Client: The target is a type II toxin-antitoxin system RelE/ParE family toxin from Pinirhizobacter sp.

Target sequence: MEVVWMPRAEQARSNAIEYILGDNPIAAWDQMDVIDRQLHILIQHPRAGRRGRVPGTRELVITGTPYIVVYVVESRLRQVSIVAFLHGSQAWP

Starting minibinder: MTKEEKKAALKEKVAEARDKIVEILDDIAGELGDALGLSDKEYQKLAIEIQSPVVEAANKLNKKIDA

Modelled complex:
């Protein structure tokens, strides 16, 4: 099982990290590390996230951050596709 | 079938059984989370706790298949 970032989700993560990087580079690094570690949960537990607001998706809260990851489990591809990266206060979809 | 083909077929069956059991447990976890008003964080913890024994059993079976 692999975790693959879709382009829009990757850009949203990059934007969020760049915002933090301008004020606190250490915090930006810590947040990137936390996000990556918690997404590894999906390798063994692809259904750890709650069933999402958009049918067919799941949502994983990144504990210790304000972020939520929206993803799809693609079992035939042995892949979890990250389709959105959200601040918890954002409207979704 | 070769020994390697038999091993691959058994691992595929293990994966299918794991996914089916997890789907059943996920349905129950969703209903329970709604009924109890669980936060997303509380729900994730519950989901992992329920699913971990099934994942661990599948991993043990895969190790036996490879032994």

Consultant: All structures and binding effects here are model predictions, so experiments might show something different.

Client: The first step swaps E to Y at position 23, L to I at 38 and Q to M at 51 in the binder. What happens?

Consultant: Computed binding goes down. In the starting design, our reference, E23 forms a salt bridge with target R47, Q51 hydrogen-bonds to that arginine's backbone, and loop residue L38 makes a backbone hydrogen bond with target R50. The variant has no reliable placement, so blame can't be assigned.

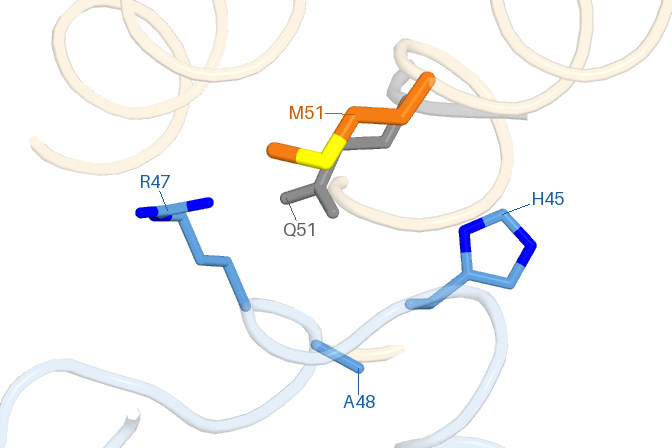
Q to M at position 51 near target H45, R47 and A48, with the old side chain gray, the new one orange and target residues blue. These views use one predicted model apiece and draw its polar contacts as dashes; the discussion ignores those that don't recur across predictions.

Client: What about E to Y at position 23 with D to A at 34?

Consultant: Computed binding drops sharply, and the predicted arrangement is uncertain. D34 has no consistent target contact in the reference. Both swaps remove first-helix acids, which may matter against an arginine-rich surface, but their effects can't be separated.

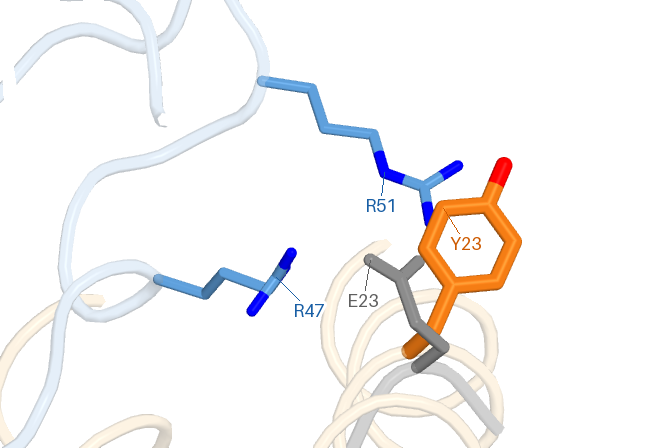
E to Y at position 23, with target R47 and R51.

Client: And Q to L at position 51 alone?

Consultant: That lowers computed binding and leaves no trustworthy model of the complex. From the second helix, glutamine both rests against target R47 and hydrogen-bonds to its backbone. Leucine's side chain can't make that bond and presumably offers too little packing in exchange.

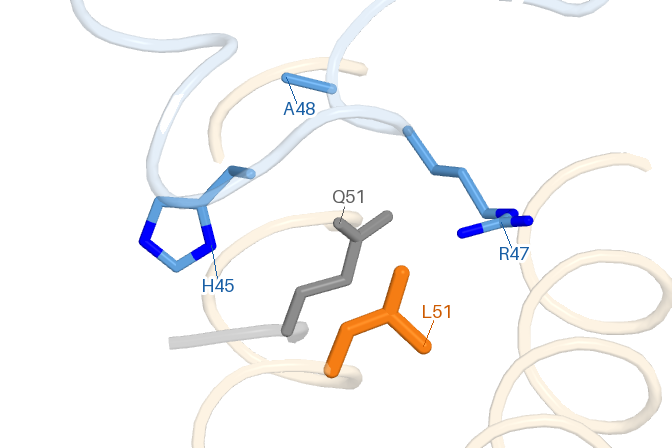
Q to L at position 51, beside target H45, R47 and A48.

Client: What does G to H at position 30 do?

Consultant: Computed binding goes up, and this design becomes the reference. Glycine makes no lasting contact from this first-helix site, whereas histidine lies against target R51. A ring suits arginine's flat end, so the added contact plausibly explains the gain, though replacing glycine may also steady the helix.

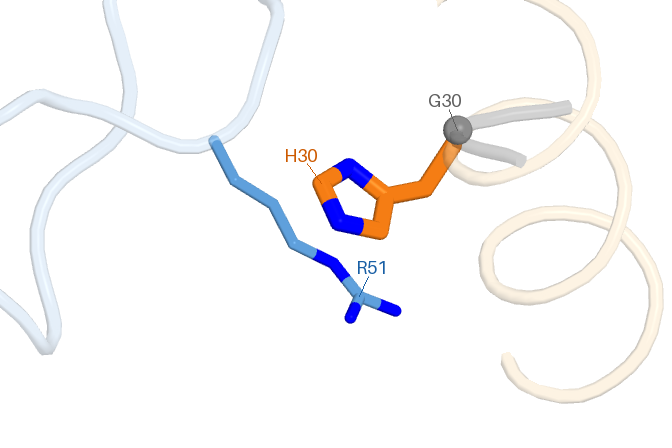
G to H at position 30, with target R51.

Client: How about D to G at position 40?

Consultant: Computed binding holds about level, so the reference stays. D40, early in the second helix, pairs with target R50 and sits against V61, while glycine only grazes them. Those contacts seem dispensable here.

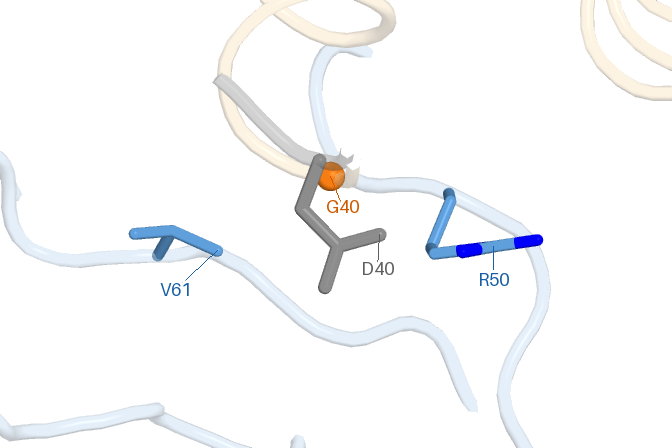
D to G at position 40, near target R50 and V61.

Client: Suppose we swap E to D at position 23 and L to M at 38?

Consultant: Down goes computed binding. The shorter acid still pairs with target R47, but position 38 loses its backbone hydrogen bond with target R50, and binder H30 comes off target R51. Methionine offers the same backbone groups as leucine, so I suspect a shift in how the binder sits, which either swap could cause.

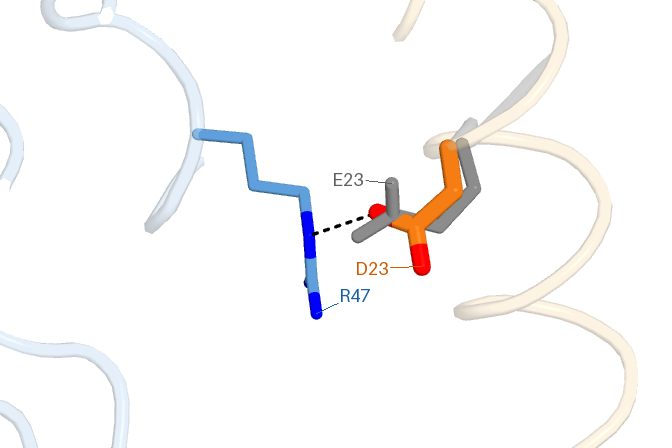
E to D at position 23, with target R47.

Client: What comes of E to Y at position 23 with D to H at 40?

Consultant: A large fall in computed binding, with no dependable docking. The swaps remove the acids paired with target R47 and R50. Since glycine is tolerated at 40, losing that salt bridge alone is an unlikely explanation; the bulky rings or the combined loss of charge might be responsible.

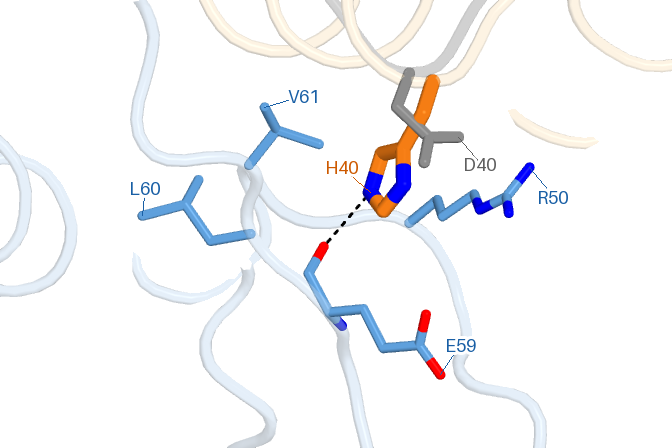
D to H at position 40, with target R50, E59, L60 and V61.

Client: And E to R at position 23 with V to P at 55?

Consultant: Computed binding is essentially unchanged, and we keep the reference. R23 puts a positive charge near target R47 in place of a salt bridge, and proline, which usually disturbs helices, gives up valine's contact with target H45. Binder V22 and Q51 also lose their hold on R47. The contacts don't explain why this costs so little.

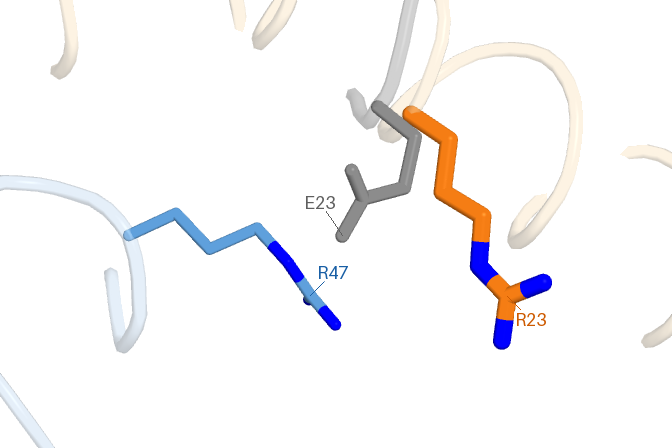
E to R at position 23, next to target R47.

Client: How do D to E at position 27, D to K at 40 and K to E at 41 fare?

Consultant: They send computed binding far down, and the binder's position becomes unclear. In the reference, D27 pairs with target R51, D40 pairs with target R50, and K41 just brushes target V61 and T63. Lysine at 40 could repel R50, but that swap isn't isolated.

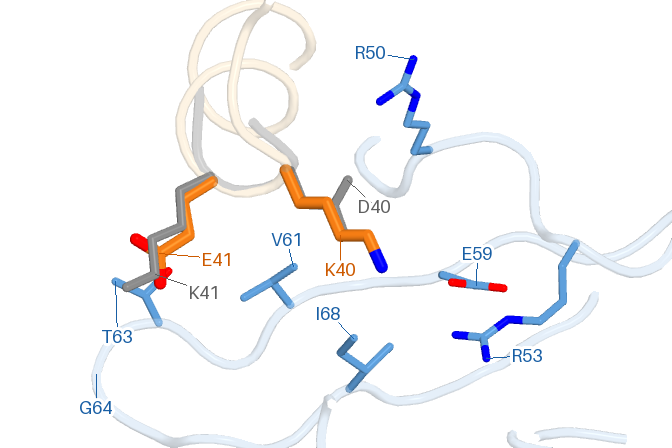
D to K at position 40 and K to E at 41, with target residues including R50, V61 and T63.

Client: What about D to A at position 40, Y to D at 43 and Q to H at 44?

Consultant: Computed binding falls steeply, without a credible model of the complex. Binder Y43 normally covers target G49 and R50, while binder Q44 lies against target L60 and V61 and hydrogen-bonds to the V61 backbone. Given glycine's result at 40, the swaps at 43 and 44 are the likelier culprits.

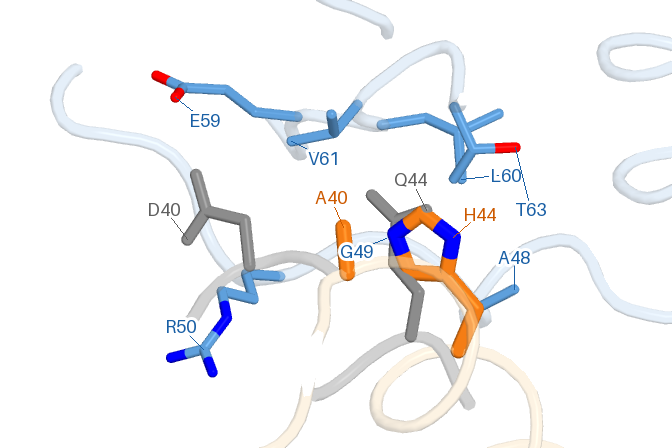
Q to H at position 44 and D to A at 40, with target residues including R50, L60 and V61.

Client: Take H to Y at position 30, Q to Y at 44 and I to M at 48. What follows?

Consultant: Computed binding declines. Y30 still leans on target R51. Y44 touches target A48 and L60 but loses V61, including the backbone hydrogen bond, and M48 keeps target I41 and H45 while losing A48. Glutamine's amide may suit that strand better than a ring does, though the swaps share the result.

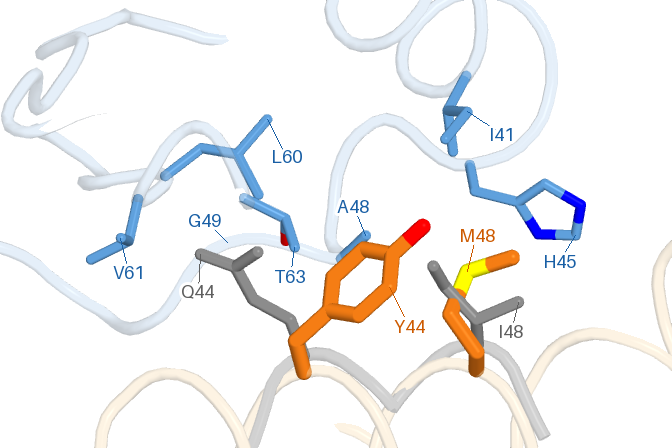
Q to Y at position 44 and I to M at 48, with target residues including I41, H45, A48, L60 and V61.

Client: And K to E at position 41 with Q to F at 51?

Consultant: Computed binding rises, making this the reference, with H30 retained. F51 lies against target R47 without glutamine's hydrogen bond, and binder V22 loses its packing there. E41, like the lysine, only skims target V61 and T63, now G64 too. An aromatic face on arginine could help, as could less positive charge near a basic surface; neither gets sole credit.

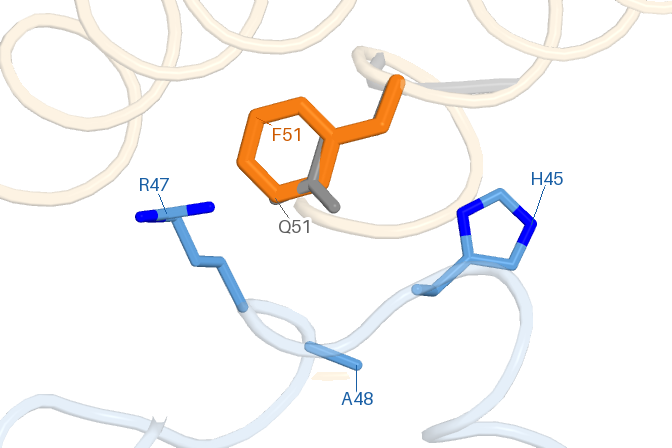
Q to F at position 51, with target H45, R47 and A48.

Client: What does F to L at position 51 do?

Consultant: It reduces computed binding. Leucine makes only glancing contact with target H45 and R47, where phenylalanine rests on R47. Binder S52 gains a hydrogen bond to H45, but binder E12 loses its salt bridge with target R78. Leucine now trails both glutamine and phenylalanine, suggesting that hydrophobicity alone isn't enough here.

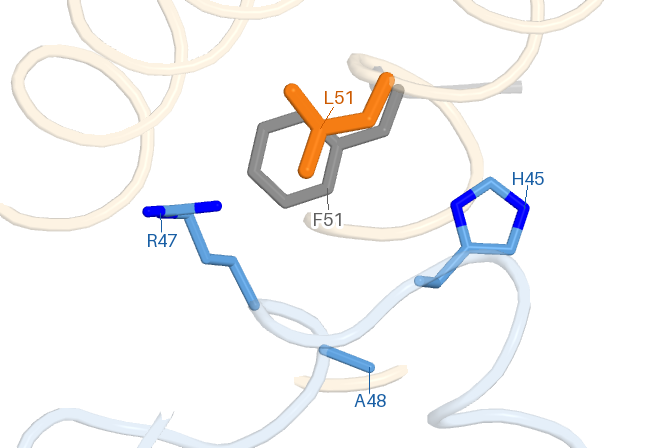
F to L at position 51, near target H45, R47 and A48.

Client: How about D to E at position 27 and Y to F at 43?

Consultant: Computed binding goes down, although both swaps are conservative. E27 still pairs with target R51, and binder H30 even gains a hydrogen bond to that residue's backbone. F43 stays on target R50 but leaves G49. Either tyrosine's hydroxyl or aspartate's shorter reach may matter to the fit.

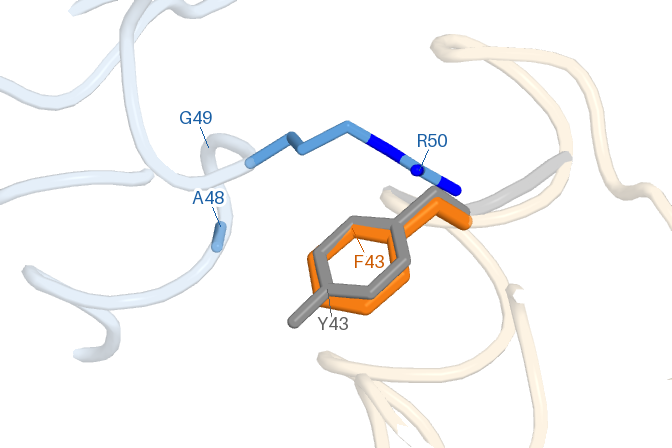
Y to F at position 43, with target A48, G49 and R50.

Client: What happens with E to N at position 12, Q to E at 44 and I to W at 48?

Consultant: Computed binding plunges, and no convincing placement emerges. Asparagine lacks the charge that pairs E12 with target R78, glutamate lacks glutamine's hydrogen-bond donor for the target V61 backbone, and tryptophan may crowd isoleucine's spot against target I41, H45 and A48. Any of these could contribute.

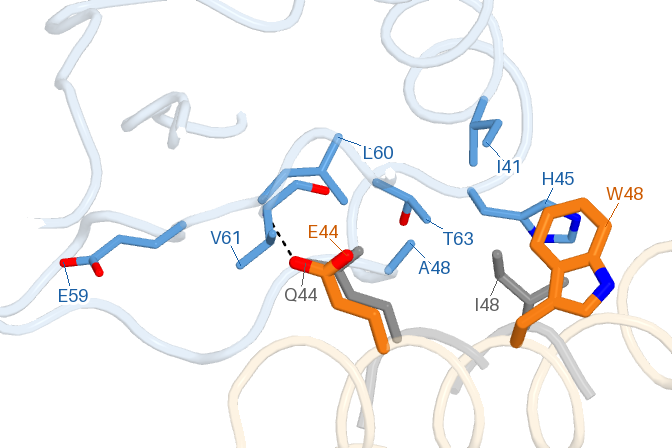
Q to E at position 44 and I to W at 48, with target residues including I41, H45, A48 and V61.

Client: And V to E at position 22, E to K at 42 and A to L at 57?

Consultant: Up goes computed binding, and all three join the reference. V22 hardly reaches target R47, whereas E22 lies along it and forms a salt bridge. Positions 42 and 57 have no regular target contact before or after. Binder D19 gains bonds to target R47 and S75, and binder R18 to the backbone of target Q44, while binder V55 leaves target H45. E22 is the likeliest contributor, but it isn't tested alone.

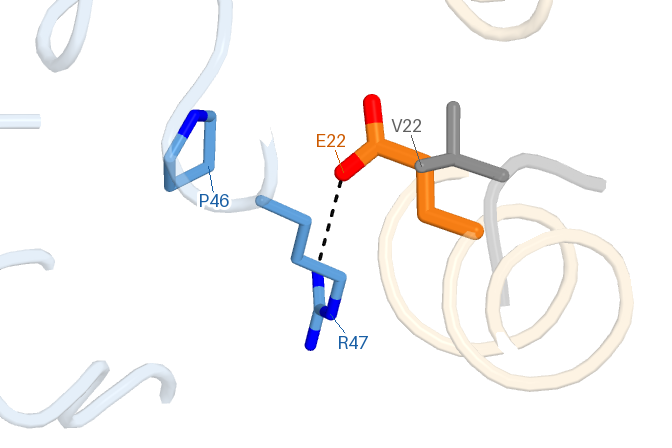
V to E at position 22, with target P46 and R47.

Client: Which design is best overall?

Consultant: That one, carrying E22, H30, E41, K42, F51 and L57. Its computed binding is far above the start's, and its interface is predicted with confidence.

Its sequence: MTKEEKKAALKEKVAEARDKIEEILDDIAHELGDALGLSDEKYQKLAIEIFSPVVELANKLNKKIDA

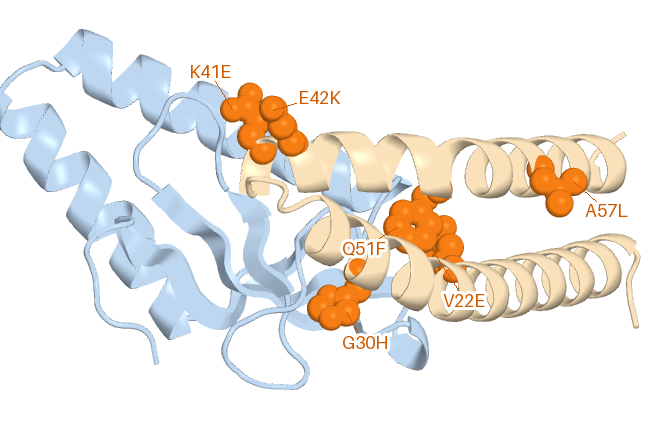
The final complex, with the target pale blue, the binder pale orange and side chains that differ from the start as orange spheres.

Client: So what does this target want from a binder?

Consultant: The predictions favor acids and rings facing its arginines. Binder D19, E22 and E23 surround target R47, D26 and D27 meet R51, D26 also reaches R58, D34 and D40 meet R50, and E12 meets R78. Among the rings, binder H30 rests on target R51, Y43 on R50 and F51 on R47, with single swaps supporting H30 over glycine and F51 over leucine.

They also favor keeping binder Q44 as a donor to the target V61 backbone, small A47 against target A48, I48 against target I41, H45 and A48, and the loop at binder 38 and 39 bonded to target R50.

Not every salt bridge appears necessary, as those at binder positions 23 and 40 can go with little predicted change. The clearest thing to avoid is leucine at 51. Tyrosine at 23, histidine or lysine at 40, and replacements at 43, 44 or 48 also accompany lower computed binding, though always alongside other swaps.